User: The target is a Pseudomonas protein annotated as a putative host cell surface-exposed lipoprotein with an Ltp-like helix-turn-helix domain: MDFVKTVMAAALFAAMPAWAGEMTGPQANAVRSANEYLAGQSFSKKGLIRQLSSSYGEGYELADATVAVNSLRVDWYRQAVLSAKDYLAGQSFSRTGLIRQLSSSNGSDFEQADATAAVDSLNVDWNEQAARSAQDYLKSQGFSCKGMIRQLSSSAGEGFTQSQAEYGAKQAGAC

The starting design is a 65-residue minibinder: MNRDVLIKHLGLVFLLKGTKKFQKMTEEEKDKVLEELVEEFEKELDPNDPNYKKALEQLKKFAKR

Here is the predicted structure of the unmutated complex.
Amino acid sequence: MDFVKTVMAAALFAAMPAWAGEMTGPQANAVRSANEYLAGQSFSKKGLIRQLSSSYGEGYELADATVAVNSLRVDWYRQAVLSAKDYLAGQSFSRTGLIRQLSSSNGSDFEQADATAAVDSLNVDWNEQAARSAQDYLKSQGFSCKGMIRQLSSSAGEGFTQSQAEYGAKQAGAC
Amino acid sequence: MNRDVLIKHLGLVFLLKGTKKFQKMTEEEKDKVLEELVEEFEKELDPNDPNYKKALEQLKKFAKR
Repeated sequence: MDFVKTVMAAALFAAMPAWAGEMTGPQANAVRSANEYLAGQSFSKKGLIRQLSSSYGEGYELADATVAVNSLRVDWYRQAVLSAKDYLAGQSFSRTGLIRQLSSSNGSDFEQADATAAVDSLNVDWNEQAARSAQDYLKSQGFSCKGMIRQLSSSAGEGFTQSQAEYGAKQAGAC
Repeated sequence: MNRDVLIKHLGLVFLLKGTKKFQKMTEEEKDKVLEELVEEFEKELDPNDPNYKKALEQLKKFAKR
């Protein structure tokens, strides 16, 4: 019971500080730091709060980092699009694999809806992604046709659809 | 699974590169820190999983960005 009241009080306190002077000194500094981060790379909202408040980051109090990031006028969907492009520039992904990379709390920590919309907005050729993934596997080891399709389509593997995996395996020469 | 390990370490690269401490490092110091992160990543990977080499190369490529 007291935990719920404590959480509710903390939420109300975080909503109130902007009345008289906009922000406290630490909050204004956190906004400056947040804008510096956003100028250098893309972030999810939660990822940016974590960047500001982590002991390995800037070390702002979590409440101050949260107020600062909530004050920003950031299109978090566009941040997800930028992050998706960065991931795709570095490696091949299935659609589900890229959404998971963007939305996982251990990954980029975007809201699921923003991650999904961002990935779908890019009009990725998932067949070509499967072919590139298959080629990468074949550079390092041999695969039978069935083995490659399984590796590409399995949720434990790459997570392509069956038809995408079949296409990729054929294009790469495993089938 | 090696996929989950990769998700985690890609996120750690974002966090690390964003810190002021890392940004103030020389390129030599940055390379050393990133090499240490890659070594920790390699220790967590299952070398018997068919995606072992692919996952390792993906993190290395991402770290250099």

How does it sit?

Model: Mainly on its first and fourth helices. In helix 1, binder Ile7 lies against target Arg100 and Gln101, and binder Leu10 and Phe14 against target Tyr87. In helix 4, binder Lys54 rests along target Tyr137 and pairs with Glu158. The binder's last residue, Arg65, forms a salt bridge with target Asp86. All structures and binding effects here are predictions from computer-generated interfaces, not measurements.

User: What do the binder swaps Asp4Gln, Ile7Ser, Gly18Val and Lys54Met do together?

Model: The variant is predicted to bind worse, and its placement is too uncertain to read new contacts. Serine shortens the greasy side chain at 7, valine adds bulk where glycine's backbone bonded to target Tyr37, and methionine lacks the charge to pair with target Glu158. Any of these could contribute.

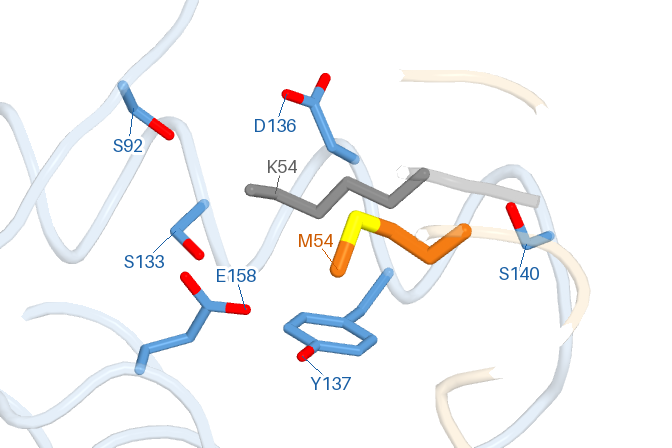
Lys54Met near target Asp136, Tyr137 and Glu158, with the old side chain gray, the new one orange and target residues blue. Dashes in these pictures mark polar contacts in a single prediction; some don't hold up in repeat predictions, and the text doesn't count them.

User: And Leu15Glu in helix 1, with Lys61Gln in helix 4?

Model: The modelled interaction gets stronger. Leu15 lay against target Gln51, whereas glutamate forms a salt bridge with neighboring Arg50, suggesting that this patch suits a polar side chain. Gln61 only grazes target Gly90, which lysine leaned on. The pair becomes the working design.

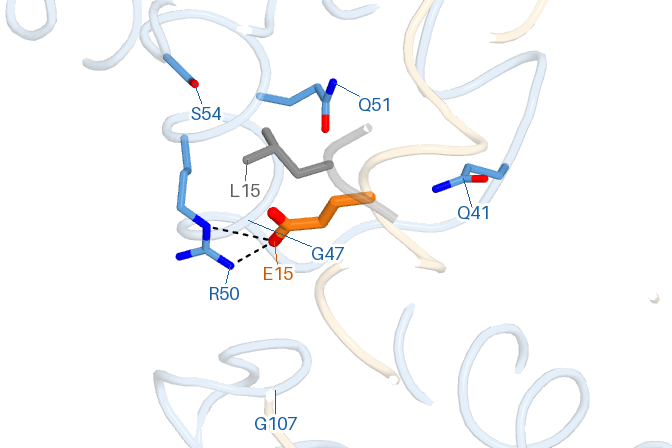
Leu15Glu beside target Arg50 and Gln51.

User: What about Arg3Gln, with Gln61Lys restoring that lysine?

Model: The calculation finds little difference, so the working design stays. Arg3 had a salt bridge to target Glu158 and a hydrogen bond to the Gly157 backbone, while glutamine merely brushes that loop. Either residue at 61 hardly reaches the target. The contacts don't explain why the loss costs so little.

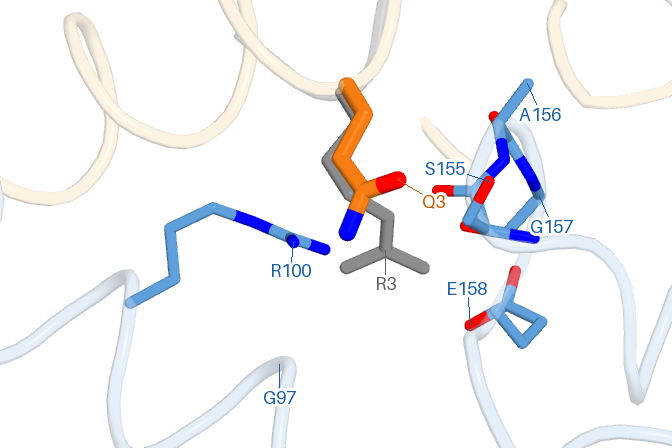
Arg3Gln near target Arg100, Gly157 and Glu158.

User: How do Leu12Arg and Thr19Ser fare?

Model: They are computed to be favorable, and both are kept. Position 12 stays off the interface, and loop residue 19 skims target Tyr37, Gln51 and Tyr56 before and after. Binder Lys20 gains a salt bridge to target Glu58, so any benefit may be indirect.

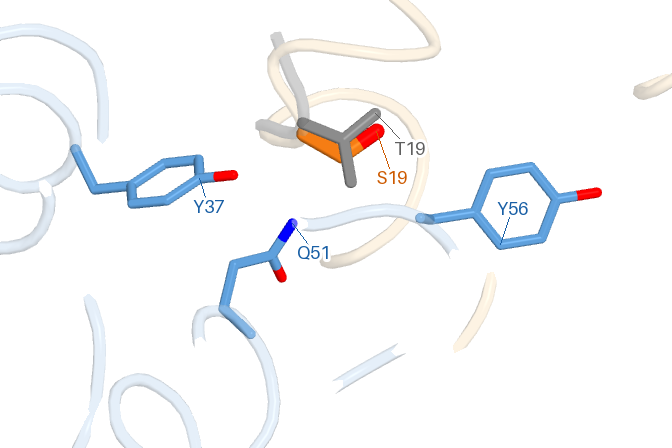
Thr19Ser near target Tyr37, Gln51 and Tyr56.

User: What happens with Leu10Asn and Gly18Leu, both in helix 1?

Model: Predicted binding is far worse, and the binder adopts a different pose. Leu10 sat against target Gln91 and Gln101, but Asn10 ends up bonded to Gln151. Gly18's backbone bond to target Gln41 disappears, and leucine just skims Tyr56. A large side chain at 18 may prevent close approach, though the swap at 10 could also be responsible.

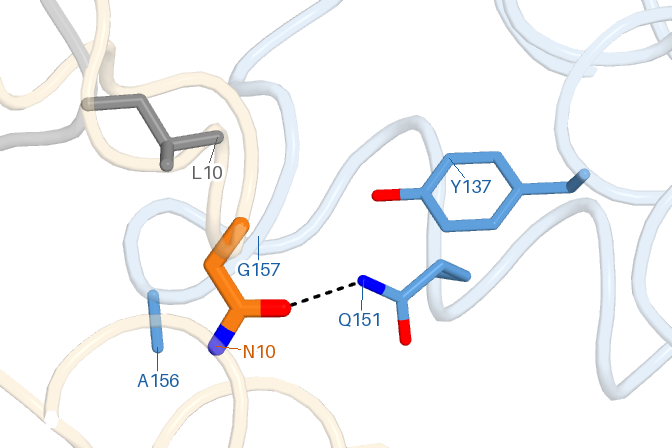
Leu10Asn near target Gln151 and Gly157, with the old binder overlaid on the new pose.

User: In the same helix, what about Ile7Thr and Phe14Leu?

Model: The calculation disfavors them. Threonine adds a hydrogen bond to target Gln101 but loses isoleucine's contact with Arg100. Leu14 keeps only target Tyr87, where phenylalanine also reached Gln41, Ser83 and Asp86. The new bond apparently can't make up for the lost contacts.

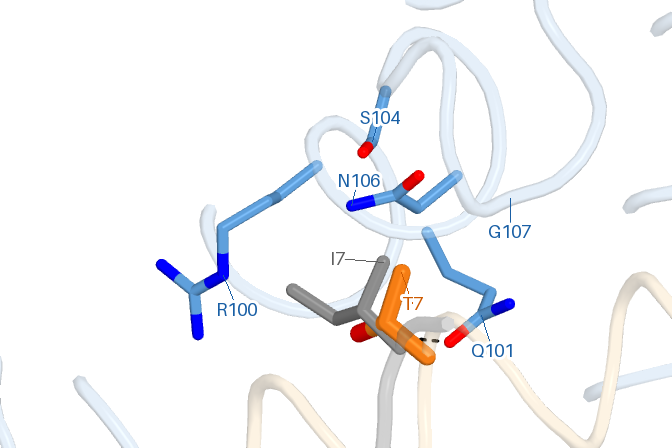
Ile7Thr beside target Arg100 and Gln101.

User: Suppose Arg3Gln is combined with Phe14Met and Leu59Tyr?

Model: This variant is predicted to bind better and becomes the working design. In the preceding model, Arg3 sat near target Arg100, a like charge. Glutamine removes that possible repulsion and hydrogen-bonds to target Glu158 and the Gly157 backbone. Met14 keeps the backbone bond to target Gln41 and the contact with Tyr87, while position 59 stays clear of the target. Arg3Gln brought no gain in its earlier pairing, so the credit is uncertain.

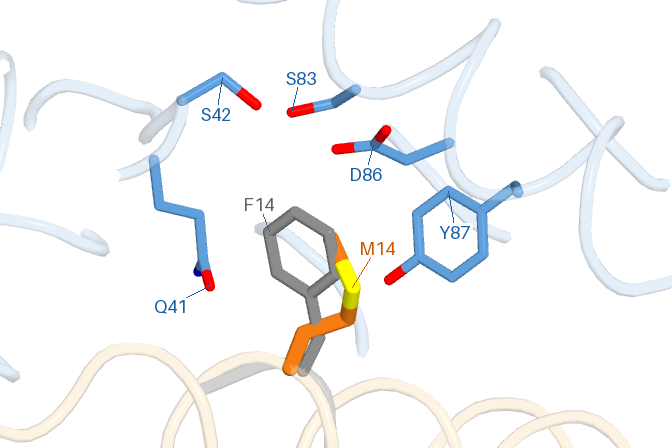
Phe14Met near target Gln41, Asp86 and Tyr87.

User: What comes of Leu16Lys and Lys54Ile?

Model: The modelled interaction weakens. Isoleucine at 54 still meets target Tyr137 and adds Ser140, but gives up Ser133, Asp136 and the Glu158 salt bridge. A short hydrocarbon is probably a poor match for this acidic patch. Lys16 also loses leucine's light touch on target Tyr56.

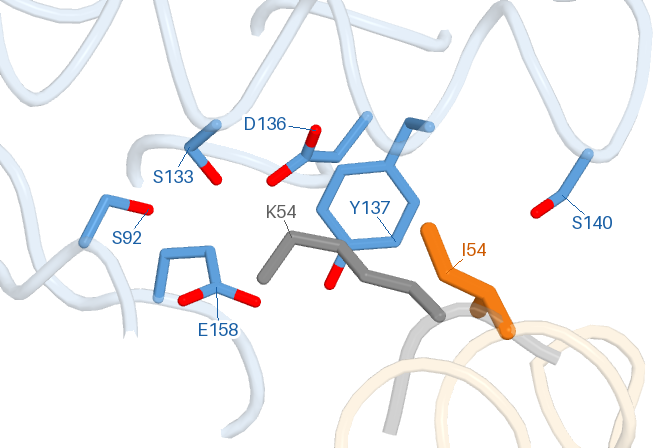
Lys54Ile near target Asp136, Tyr137 and Glu158.

User: And Gln23Lys in helix 2, with Val38Ile in helix 3?

Model: Both are carried forward, as the calculation favors the pair. Position 23 goes from no lasting contact to grazing target Gly40, and 38 remains away from the target. Elsewhere, binder Leu10 gains target Phe93, and binder Arg65 bonds to the backbone of target Asp86. The swaps' own contacts don't explain the gain.

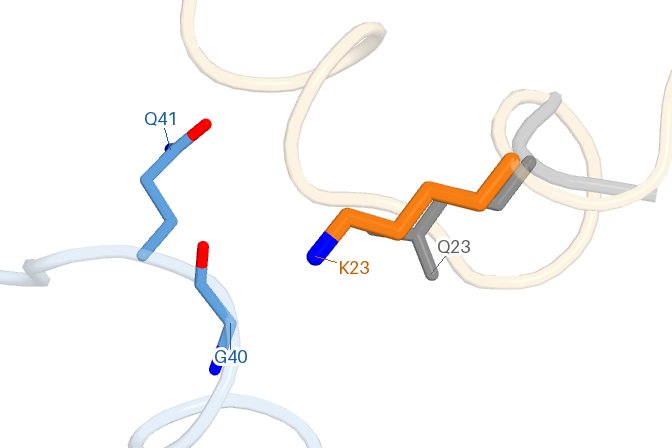
Gln23Lys near target Gly40 and Gln41.

User: How about Lys17Ser with Arg65Gln at the C-terminus?

Model: That is computed to be unfavorable. Arg65 held target Asp86 by a salt bridge and a backbone hydrogen bond, and lay against Gly90. Neutral glutamine only brushes them. Position 17 grazes target Gln41 either way, so the lost charge pair is the likelier cause.

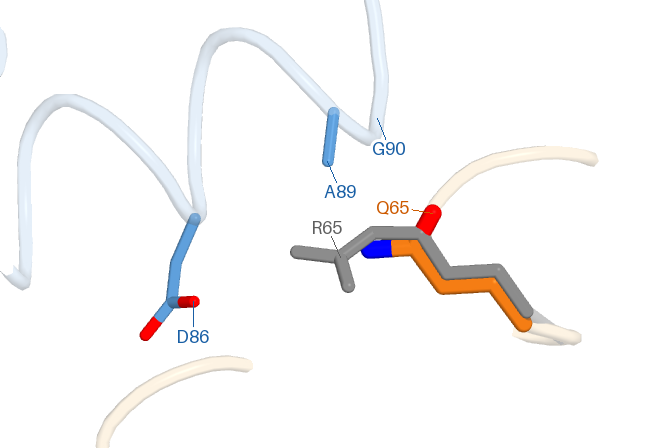
Arg65Gln near target Asp86, Ala89 and Gly90.

User: What do Ile7Trp and Phe62Tyr do?

Model: The modelled interaction gets much weaker. Tryptophan keeps target Arg100 and Gln101, reaches Gly97 and adds a hydrogen bond to Gln101. In helix 4, Tyr62 trades phenylalanine's contacts with target Tyr87 and Gly90 for a bond to Asp86. Binder residues 3, 10 and 14 all lose contacts, so the added bulk may disturb the seating of helix 1.

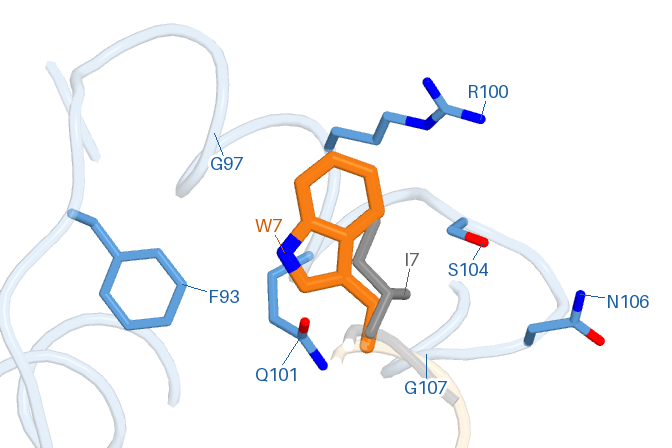
Ile7Trp near target Gly97, Arg100 and Gln101.

User: What about Lys8Ser, Leu10Arg, Glu15Gln and Asp49Glu together?

Model: Predicted binding improves, making this the working design. Arg10 keeps leucine's contacts with target Phe93 and Gln101, adds Tyr87, and hydrogen-bonds to Gln91 and Gln101. Its long stem and polar tip seem suited to this mix of rings and amides. Gln15 gives up the salt bridge to target Arg50 but bonds to Ser54 and rests against Tyr56. Ser8 loosens its contact with target Asn106, and Glu49 loses a faint one with Gln151. No single swap can take the credit.

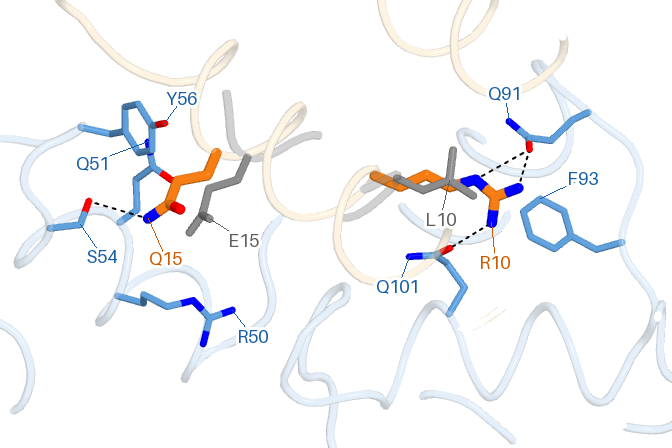
Leu10Arg and Glu15Gln with target Ser54, Tyr56, Gln91, Phe93 and Gln101.

User: How does a variant with Ile7Ala, Lys21Glu and Lys54Arg compare?

Model: It is disfavored by the calculation. Arg54 keeps the salt bridge to target Glu158, adds another to Asp136, and bonds to Ser92 and Ser133. However, Ala7 no longer reaches target Arg100, Glu21 loses lysine's bond to the backbone of target Ser55, and binder Gln3 lets go of its loop. Those losses may mask any benefit of arginine.

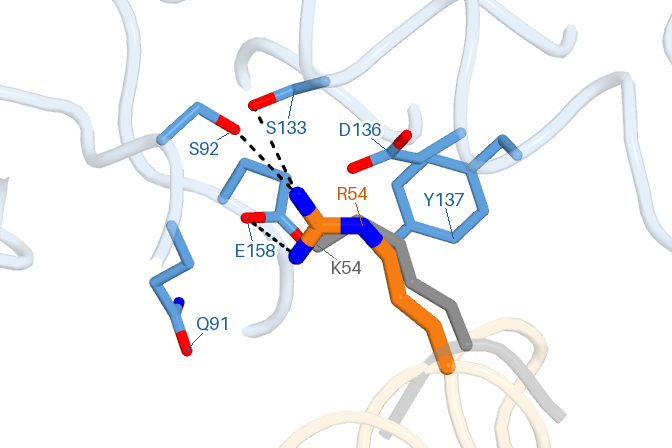
Lys54Arg near target Ser92, Ser133, Asp136 and Glu158.

User: And Arg10Ala with Phe62Lys?

Model: The pair is predicted to bind far worse. Alanine loses arginine's hydrogen bonds and scarcely reaches target Tyr87 and Gln101. Lys62 leaves Tyr87, where phenylalanine rested, and only skims Gln91. Both swaps uncover the same target ring, which suggests it is an important anchor. Binder Arg65 also loses its salt bridge.

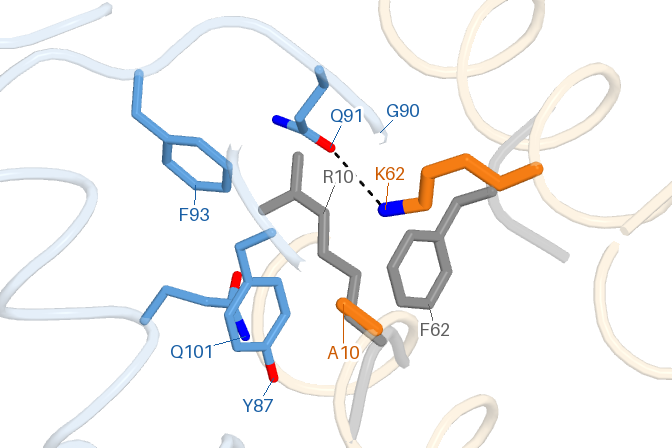
Arg10Ala and Phe62Lys around target Tyr87, Gln91 and Gln101.

User: What is the effect of Ile7Pro, Lys17Arg and Gly18His?

Model: They are computed to be strongly unfavorable, and no reliable pose emerges. Proline lacks a backbone NH and could distort helix 1 where Ile7 met target Arg100 and Gln101. Histidine might crowd target Tyr37, Gln41 and Gln51, which Gly18 just cleared. Lys17 had only a faint contact to lose.

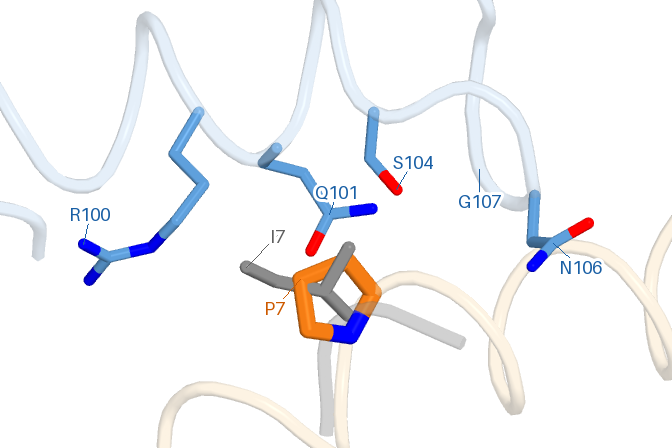
Ile7Pro near target Arg100 and Gln101.

User: What about Leu16Gly and Gln58Tyr?

Model: The calculation heavily disfavors them. In helix 4, Tyr58 turns glutamine's faint contacts into hydrogen bonds with target Ser92 and Asp136. But Gly16 loses leucine's contact with target Tyr56, and glycine tends to destabilize helices. Binder Asp4 also loses its salt bridge to target Arg100, and Gln3 its bond to Glu158. A loosened helix 1 may outweigh the new bonds.

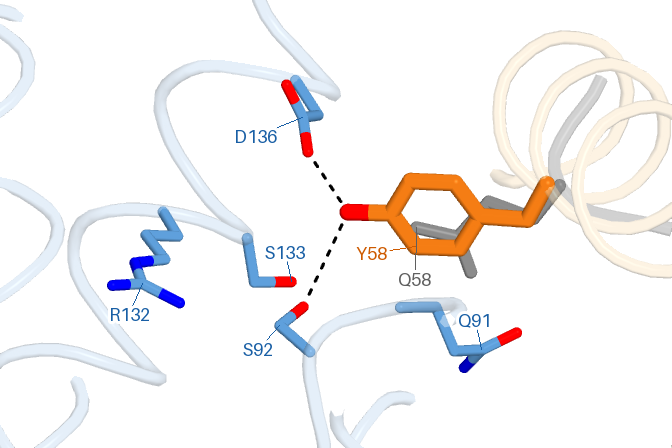
Gln58Tyr near target Gln91, Ser92 and Asp136.

User: How do Lys21Arg and Lys23Gly in helix 2 fare?

Model: The modelled interaction is weaker. Arginine keeps the charge but loses lysine's bond to the backbone of target Ser55, and Gly23 no longer touches target Gly40. Farther away, binder Arg65 loses its salt bridge, perhaps through a shift in seating.

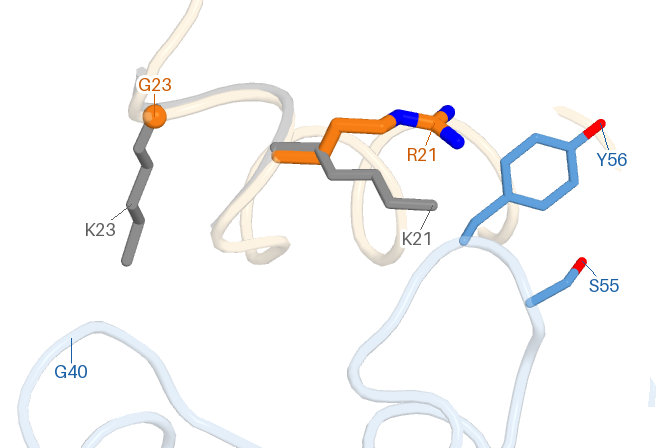
Lys21Arg and Lys23Gly near target Gly40, Ser55 and Tyr56.

User: Which design comes out best overall?

Model: The working design last updated by Lys8Ser, Leu10Arg, Glu15Gln and Asp49Glu: MNQDVLISHRGRVMQLKGSKKFKKMTEEEKDKVLEELIEEFEKELDPNEPNYKKALEQYKQFAKR

It also carries Arg3Gln, Leu12Arg, Phe14Met, Thr19Ser, Gln23Lys, Val38Ile, Leu59Tyr and Lys61Gln. It is predicted to bind far better than the start, with a confidently modelled interface.

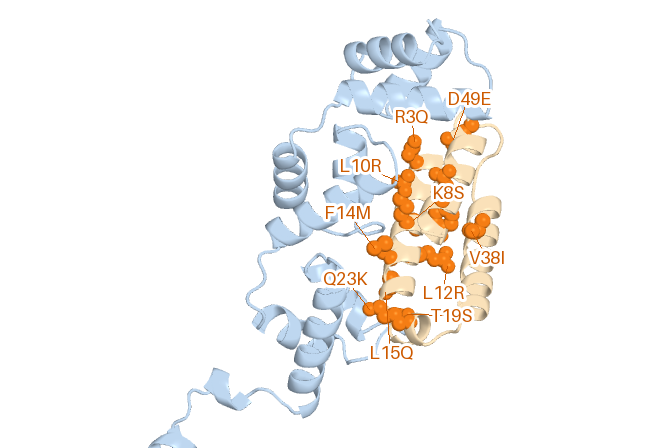
The final complex, with the target pale blue, the binder pale orange and side chains that differ from the start as orange spheres.

User: So what does this target want from a binder?

Model: The predictions favor an intact first helix with side chains matched to a largely polar surface, though every variant combines swaps, so each preference is an inference. Binder position 7 favors isoleucine against target Arg100 and Gln101, and 10 a long side chain, arginine in the best design, among Tyr87, Gln91, Phe93 and Gln101. Glutamines at 3 and 15 supply hydrogen bonds to target Glu158 and Ser54. Methionine is accepted at 14, leucine at 16 covers target Tyr56, and lysine at 21 reaches the backbone of target Ser55.

In and just beyond helix 4, they favor positive charges at 54 and 65 for target Glu158 and Asp86, and phenylalanine at 62 against Tyr87.

They disfavor variants that enlarge Gly18, replace Ile7, shorten residue 10, remove the charge at 54 or 65, or put proline or glycine into helix 1. Avoid trading established contacts for extra hydrogen bonds, since several variants that do so are predicted to bind worse.